# Tuning a nanobody against AroM

The target is the AroM protein from Bacillales, or possibly one domain of it.

Target sequence: MRHSKIAIVTIGQAPRKDMAEDIQQLREAGLQVQEVGVLDLLSPSEIATLAPSSVDTDILVTLLTNGQQVKLSKQKLMPYIQTCISNLHEFTWVLLMCTGDFTNKLPFKNLLLPDRMMINLVKGLQTELVLGLIGPEPDQQTTVAEKWQKAQFAVSFSASSPYHFNAQDLLTKAQQLEDHGADLLILDCMGYSTTMKNTIKDKLNIPIIVPREAVFTILKAIC

Starting nanobody: QVQLQESGGGLVQPGGSLRLSCSASGSSFTIVVMGWYRQALGKQRELVANIRRFGRTKYIDSVKGRFTISRDNAKNMVYLQMNSLKPEDTAVYFCNAQGINRDAVGPPTEYWGQGTQVTVSS

In silico complex, binder last:
């Protein structure tokens, strides 16, 4: 019997209905899972104050419980993330459900960061891969690309939101990245699902990483 | 910037063989695709073959089985072995490369050589 107590922290609102099946599979594997949303205690007007301004370069995209996709300033959101996680020190692991770069900004010993996990996973595959990156919104291009370039990868980027999912748009963007030389496609957001990958994978000649699939597989293996 | 230099063109009789070579030079780039295009007199330039970093190839139908593309990543070289040449293969052959600037984000930049003439005379 597993005794690992896992907090899954969305930067939006919990529960994430779009992830319910995947989270249930963690529970069926014996993990004790609690979902927590960074925005759970905020009113709609308080959430609106976290929207990016014209000077914000680091934008996060997430989902509210009413199904609405929202853009958030990472800088404005950071105090709320830090407070939320600081209350979860008794969990075995706290998983922040965001592939954003939080390097040196969240110094919690029980914190799992998908961006750190994915970067090191890909480095373990090969060091000279060309990465095709798909993220939710076009204005995330610079921040998402820089994170992978710091890890010494050549990259290209396209946007196709998992929160306004369109299988044909995703396929078109993925094929463009493959045609432009990508060796590996990364759907760089925790909102992308294995089901979304499966709508396109047979029409591509390169492998696809879905961070949520990879991270949840690792959790099941180590917990 | 990437600079491409072709060699190996020439005059050959039908049924003969030629081997084209292309070297890529430059800094701060990763070459993701290398290949060959050709342009016959009065015609538009067309893909002949290309090859990706890990060996996946594409050929036009008219050269399948006769032409073989290969690549040496350590030397940034691409080769086109052309066997069983026909008069319709007569063209200027251009080396093509697609490169990604390691310090930028965007689609790959396309680079072209100056071309090498292949003539198959009957």
């Amino acid at each position: 019997m597993r005794h690992s107590k896992i907090a899954i922290v969305t930067i939006g609102q919990a529960p994430r209905k779009d992830m319910a099946e995947d989270i249930q599979q963690l529970r069926e594997a014996g993990l004790q899972v609690q979902e927590v949303g960074v925005l759970d205690l905020l009113s709609p007007s308080e959430i609106a104050t976290l929207a990016p301004s014209s000077v914000d370069t680091d934008i996060l995209v997430t989902l509210l419980t009413n199904g609405q996709q929202v853009k958030l300033s990472k800088q404005k959101l950071m105090p709320y993330i830090q407070t939320c996680i600081s209350n979860l020190h008794e969990f075995t692991w706290v998983l922040l459900m965001c592939t954003g770069d939080f390097t040196n900004k969240l110094p919690f010993k029980n914190l799992l960061l998908p961006d750190r996990m994915m970067i090191n996973l890909v480095k373990g595959l090969q060091t000279e891969l060309v990465l095709g990156l798909i993220g939710p919104e076009p204005d995330q291009q610079t921040t998402v690309a820089e994170k992978w370039q710091k890890a010494q990868f050549a990259v290209s980027f396209s946007a196709s939101s998992p929160y306004h999912f369109n299988a044909q748009d995703l396929l078109t963007k993925a094929q463009q990245l493959e045609d432009h030389g990508a060796d590996l496609l990364i759907l760089d957001c925790m909102g992308y699902s294995t089901t979304m990958k499966n709508t396109i994978k047979d029409k591509l000649n390169i492998p696809i990483i879905v961070p949520r699939e990879a991270v949840f597989t690792i959790l099941k293996a180590i917990c | 910037q990437v600079q491409l230099q072709e060699s190996g063109g020439g005059l050959v009789q039908p049924g003969g063989s030629l081997r084209l070579s292309c070297s890529a030079s430059g800094s701060s780039f990763t070459i993701v695709v290398m290949g060959w295009y050709r342009q016959a007199l009065g015609k538009q330039r067309e893909l002949v073959a290309n090859i990706r970093r890990f060996g996946r190839t594409k050929y036009i139908d008219s050269v399948k089985g006769r032409f073989t593309i290969s690549r040496d990543n350590a030397k940034n070289m691409v080769y086109l072995q052309m066997n069983s040449l026909k008069p319709e293969d007569t063209a200027v052959y251009f080396c093509n490369a697609q490169g990604i600037n390691r310090d930028a984000v965007g689609p790959p930049t396309e680079y072209w050589g100056q071309g090498t003439q292949v003539t198959v005379s009957s």

The site on AroM spans helix residues such as Gln149, Glu178 and His180, strand residues Val130 and Ala154, and loop residues including Glu128, Gly181 and Asp183. Numbering runs sequentially along each chain, without an antibody scheme. Every structure and binding outcome here comes from computation rather than experiment. Each mutant is made from, and compared with, the current lead, initially the starting nanobody.

## V33I

The binder's Val33, in CDR1, has no lasting target contact. Is my colleague right that V33I should bind more poorly?

No, it is predicted to bind more strongly and becomes the current lead. Ile33 grazes the target's Asp179 and Gly181, so its extra carbon may help fill a small gap.

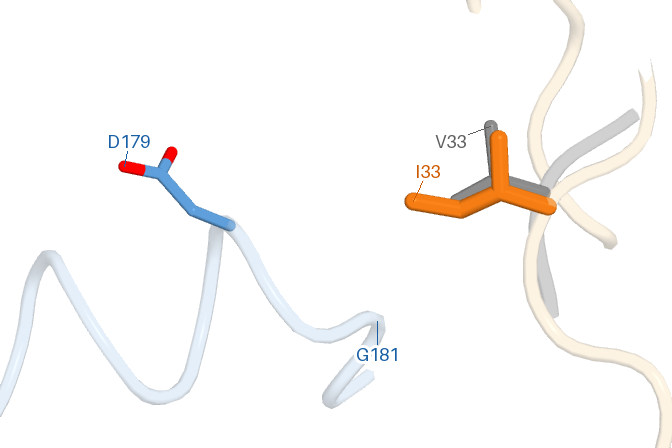
V33I near target Asp179 and Gly181, with the old side chain gray, the new one orange and target residues blue. Here and below, any dashes link polar atoms that lie close in one sampled model; some don't hold up in repeat predictions, and the text doesn't count them.

## R52H+R53N

In CDR2, Arg52 hydrogen-bonds to the backbone of target Glu178. Its neighbor Arg53 bonds to the target's Glu128 backbone, rests against Val130 and forms a salt bridge with Asp183. Does R52H+R53N weaken or strengthen binding?

It greatly weakens predicted binding, and no reliable bound structure emerges. Removing positive charges beside acidic residues is probably costly, though this mutant cannot separate the two substitutions.

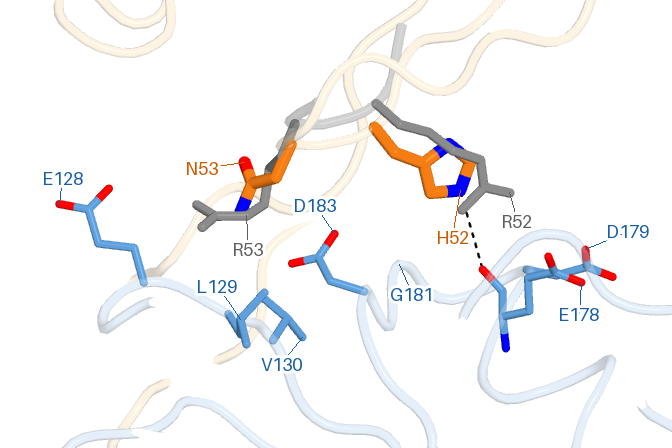
R52H+R53N, with target residues including Glu128, Val130, Glu178 and Asp183.

## R102Y

Arg102, in CDR3, hydrogen-bonds to the backbone of target Gln152. How does R102Y alter the interaction?

The modelled interaction is sharply diminished. The mutant cannot be placed with confidence, but a rigid aromatic ring may be unable to reach where flexible arginine does.

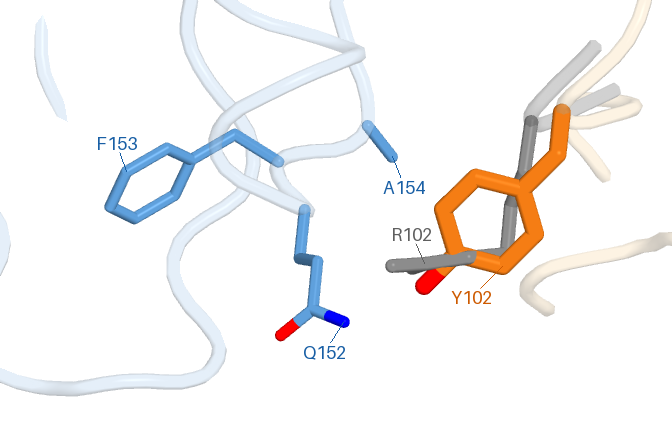
R102Y near target Gln152, Phe153 and Ala154.

## R52G

R52G removes the CDR2 side chain that bonds to the target's Glu178 backbone. My colleague expects poorer binding. Do you agree?

Your colleague is right about the prediction: binding is far weaker. The binding geometry is uncertain, but glycine cannot supply that side-chain bond and may also loosen the loop.

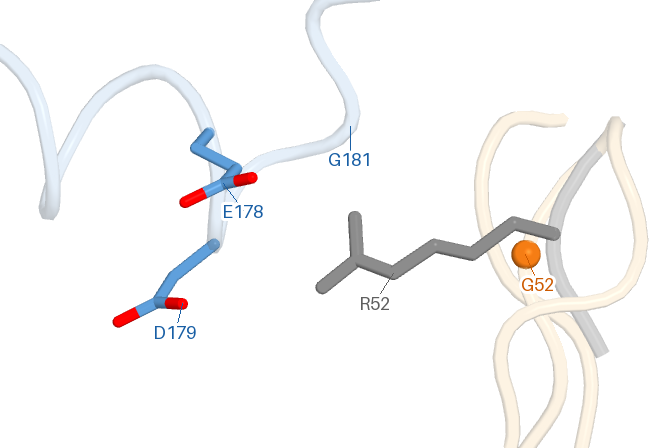
R52G near target Glu178, Asp179 and Gly181.

## R53V

The binder's Arg53 contacts target Glu128, Val130 and Asp183. Does the hydrophobic substitution R53V weaken or strengthen binding?

It weakens computed binding severely, leaving no dependable model of the complex. Valine might suit the target's Val130, but it probably lacks the reach and polar groups that the surrounding patch favors.

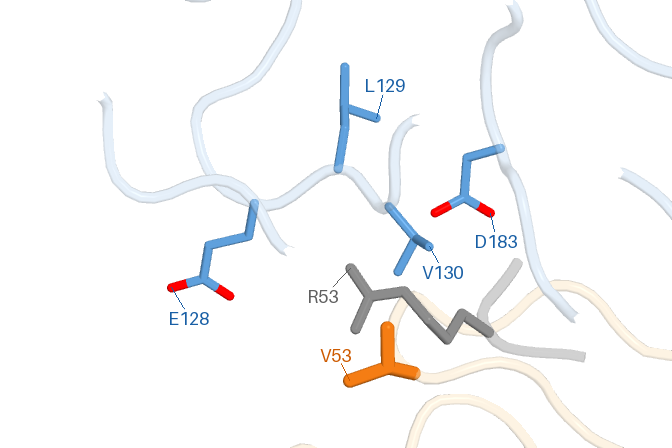
R53V near target Glu128, Leu129, Val130 and Asp183.

## D103T

Asp103, in CDR3, only brushes target Gln149. Can you state how D103T alters the interaction?

It leaves the predicted interaction about the same and is not carried forward. Thr103 touches that glutamine just as lightly, suggesting that charge matters little at this peripheral position.

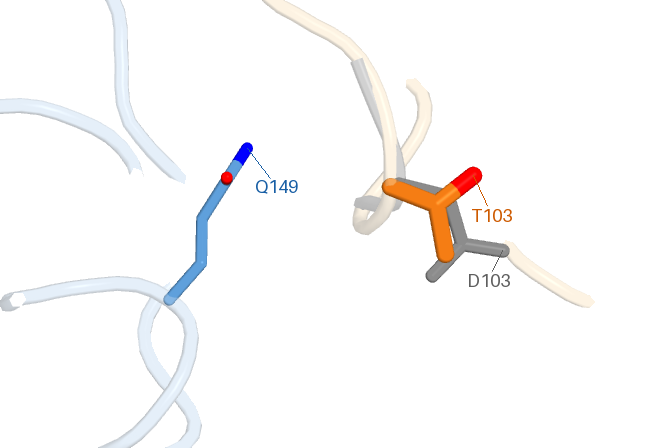
D103T beside target Gln149.

## P107G+P108S

In CDR3, Pro108 lies against target His180, which Pro107 skims. Is it true, as my colleague thinks, that P107G+P108S binds more poorly?

Yes, modelled binding is weaker, with no trustworthy placement. Prolines restrict the backbone and offer nonpolar rings for packing, so either stiffness or contact may be lost. Neither substitution can be blamed alone.

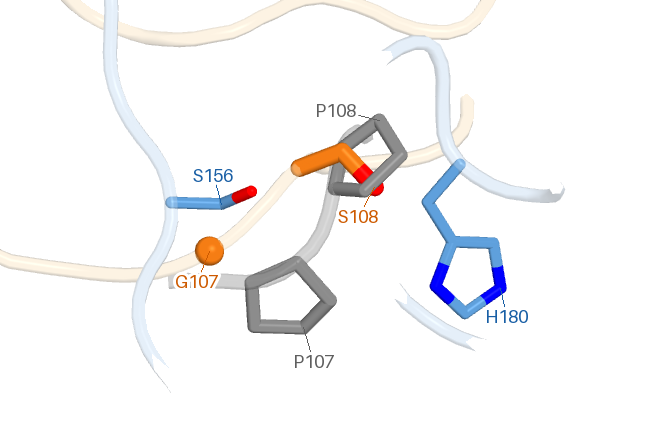
P107G+P108S near target Ser156 and His180.

## R53S

R53S puts a small polar residue where the binder's arginine meets target Glu128, Val130 and Asp183. Does binding weaken or strengthen?

It is predicted to weaken greatly, and the new contacts cannot be assigned. With serine faring poorly like valine, the position seems to need arginine's length and hydrogen-bonding tip.

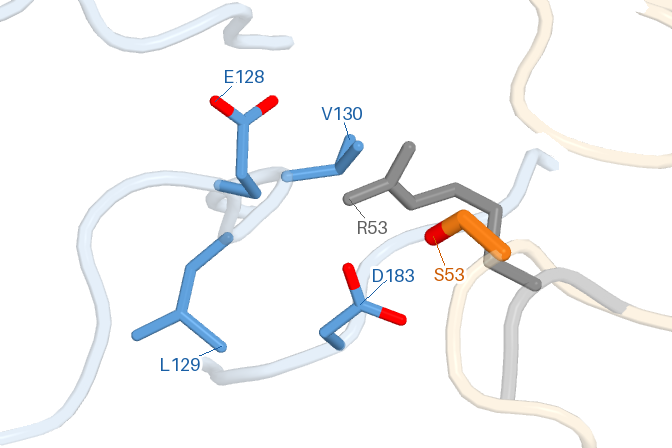
R53S near target Glu128, Leu129, Val130 and Asp183.

## P108H

The binder's Pro108 sits against target His180. How does P108H, which exchanges one ring for another, alter the interaction?

The computed interaction is greatly diminished, and no convincing complex appears. Histidine is bulkier and lacks proline's backbone constraint, so it may crowd the contact or reshape CDR3.

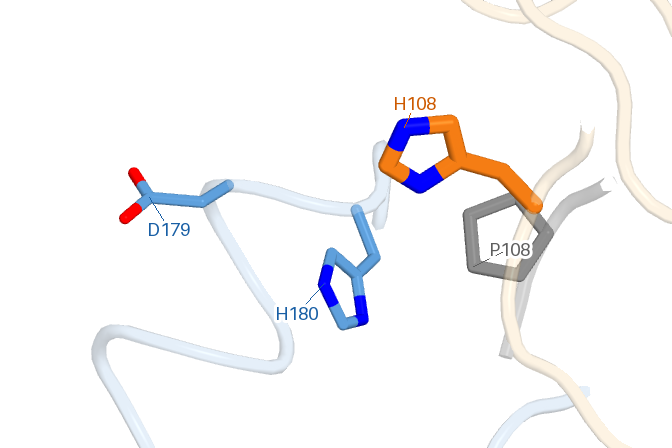
P108H near target Asp179 and His180.

## R52D

R52D reverses the charge of the CDR2 residue that bonds to the target's Glu178 backbone. My colleague suspects weaker binding. What is your opinion?

The prediction sides with your colleague by a wide margin. No reliable structure shows why, but target Glu178 and Asp179 could repel aspartate. Since glycine also fares badly, losing arginine may be explanation enough.

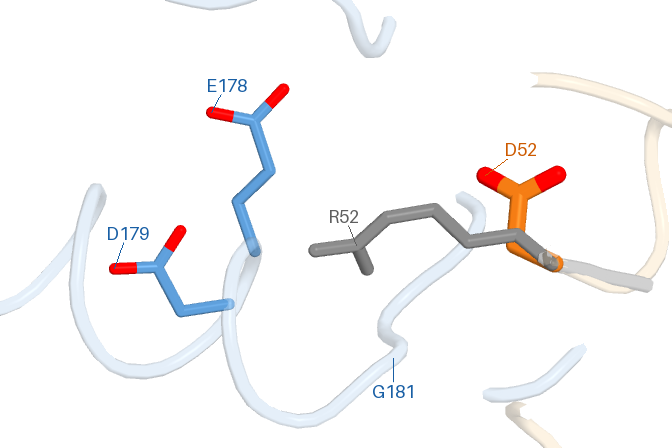
R52D near target Glu178, Asp179 and Gly181.

## V32A+T57A

Val32, in CDR1, contacts target Val130 and Gly181, while Thr57, in CDR2, has no persistent target partner. Does V32A+T57A weaken or strengthen binding?

It strengthens predicted binding, and both substitutions join V33I in the current lead. Ala32 retains only the contact with target Gly181, and Ala57 remains unengaged. Elsewhere, the binder's Ile100 settles against target Ala154, while its Arg53 loses the salt bridge to target Asp183. A smaller residue 32 may let the loops seat differently, but neither substitution is tested alone.

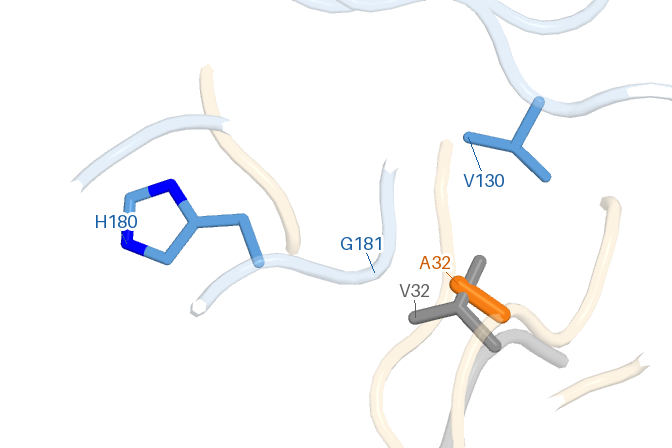
V32A near target Val130, His180 and Gly181.

## A104E

Ala104, in CDR3, hydrogen-bonds through its backbone to target Gln149. What does A104E do to the interaction?

The modelled interaction is enhanced, making this mutant the current lead. Glu104 keeps the backbone bond. The binder's Arg102 trades its bond to target Gln152 for a backbone bond to Gln149 and packing against Ala154. Binder Arg53 now leans on target Asp183, and binder Val105 leaves target Ala145. Glutamate adds no contact of its own, so the benefit may come from these rearrangements.

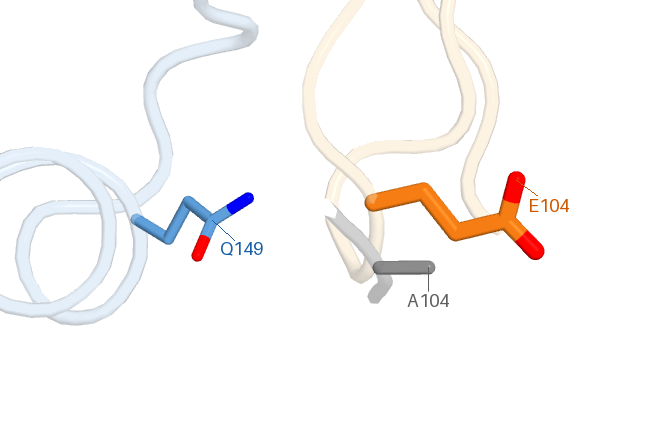
A104E beside target Gln149.

## A32Q

The binder's Ala32 rests on target Gly181. Is my colleague right to expect poorer binding from A32Q?

Yes, predicted binding is far poorer. Gln32 contacts target Val130 and Gly181 and hydrogen-bonds to both the Gly181 backbone and Asp183. However, the binder's Ile33 and Arg53 lose their packing on target Gly181 and Asp183 respectively, and its Arg56 loses a salt bridge to target Glu178. The longer side chain apparently gains its bonds at its neighbors' expense.

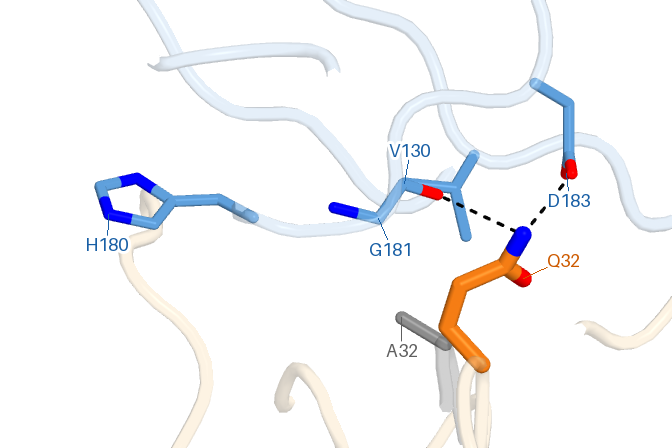
A32Q near target Val130, His180, Gly181 and Asp183.

## R102Y revisited

In the current lead, Arg102 bonds through its backbone to target Gln149 and lies against target Ala154. Does R102Y weaken or strengthen binding in this setting?

It weakens computed binding. Tyr102 preserves the backbone bond but loses the alanine contact. Both tyrosine mutants are consistent with a flexible side chain following this surface better than a ring.

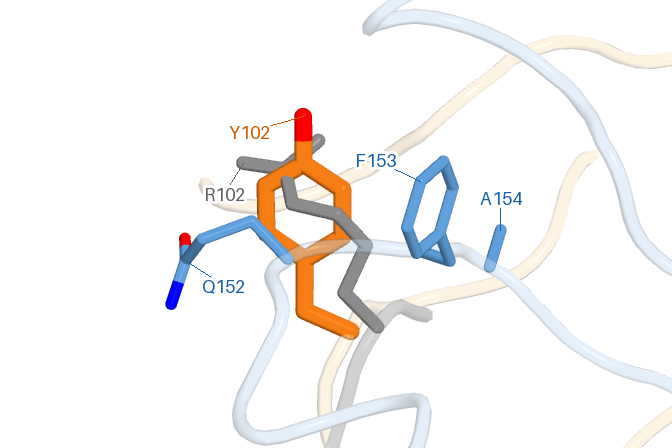
R102Y with target Gln152, Phe153 and Ala154.

## T30V

Thr30, in CDR1, sits against target Ala154. How does T30V, which swaps a hydroxyl for a methyl group, alter the interaction?

The predicted interaction is essentially unaltered, so threonine stays. Val30 touches target Val130 as well as Ala154. Binder Arg53 regains its salt bridge to target Asp183, while binder Arg102 recovers its bond to target Gln152 but leaves Ala154. These changes may roughly cancel.

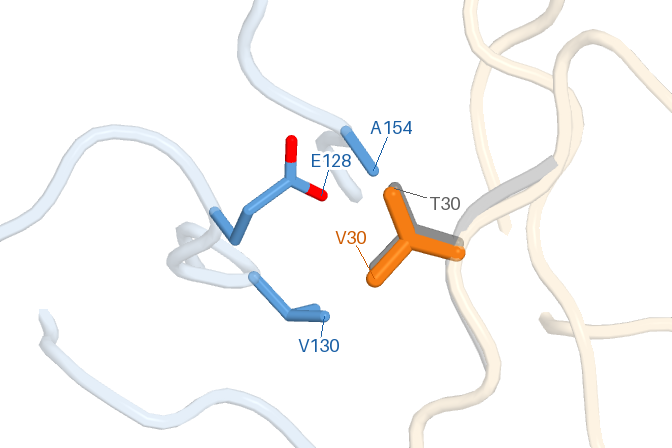
T30V near target Glu128, Val130 and Ala154.

## What AroM wants from a binder

The best design carries V32A+V33I+T57A+A104E. Its interface is confidently modelled, and it is predicted to bind far better than the starting nanobody.

Final sequence: QVQLQESGGGLVQPGGSLRLSCSASGSSFTIAIMGWYRQALGKQRELVANIRRFGRAKYIDSVKGRFTISRDNAKNMVYLQMNSLKPEDTAVYFCNAQGINRDEVGPPTEYWGQGTQVTVSS

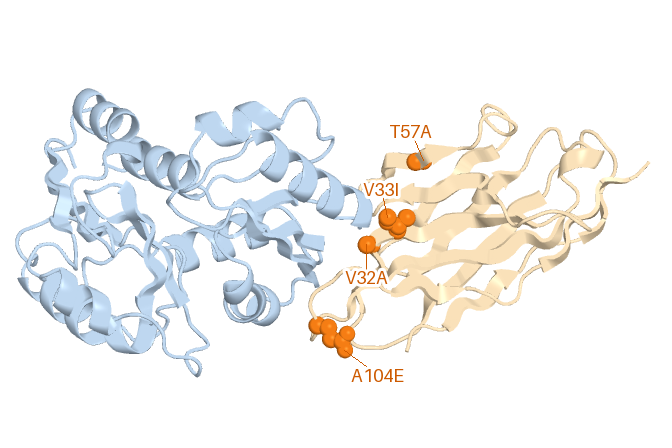
The final complex, with the target pale blue, the binder pale orange and the side chains of V32A+V33I+T57A+A104E as orange spheres.

The predictions favor arginines at binder positions 52 and 53, reaching the target backbone at Glu178 and Glu128. A salt bridge to target Asp183 appears dispensable. The binder's Phe54 and Arg56 add packing and charge pairing, though neither is varied.

In CDR1, the favored combination is a small residue at 32 and isoleucine at 33, both against target Gly181. In CDR3, it is flexible arginine at 102, glutamate at 104 and proline at 108, the last against target His180. Binder positions 30 and 103 tolerate the similarly sized replacements tried.

The predictions argue against shortening the binder's Arg52 or Arg53, placing tyrosine at 102, replacing Pro108, or enlarging residue 32 to glutamine, whose new hydrogen bonds come with the loss of neighboring contacts.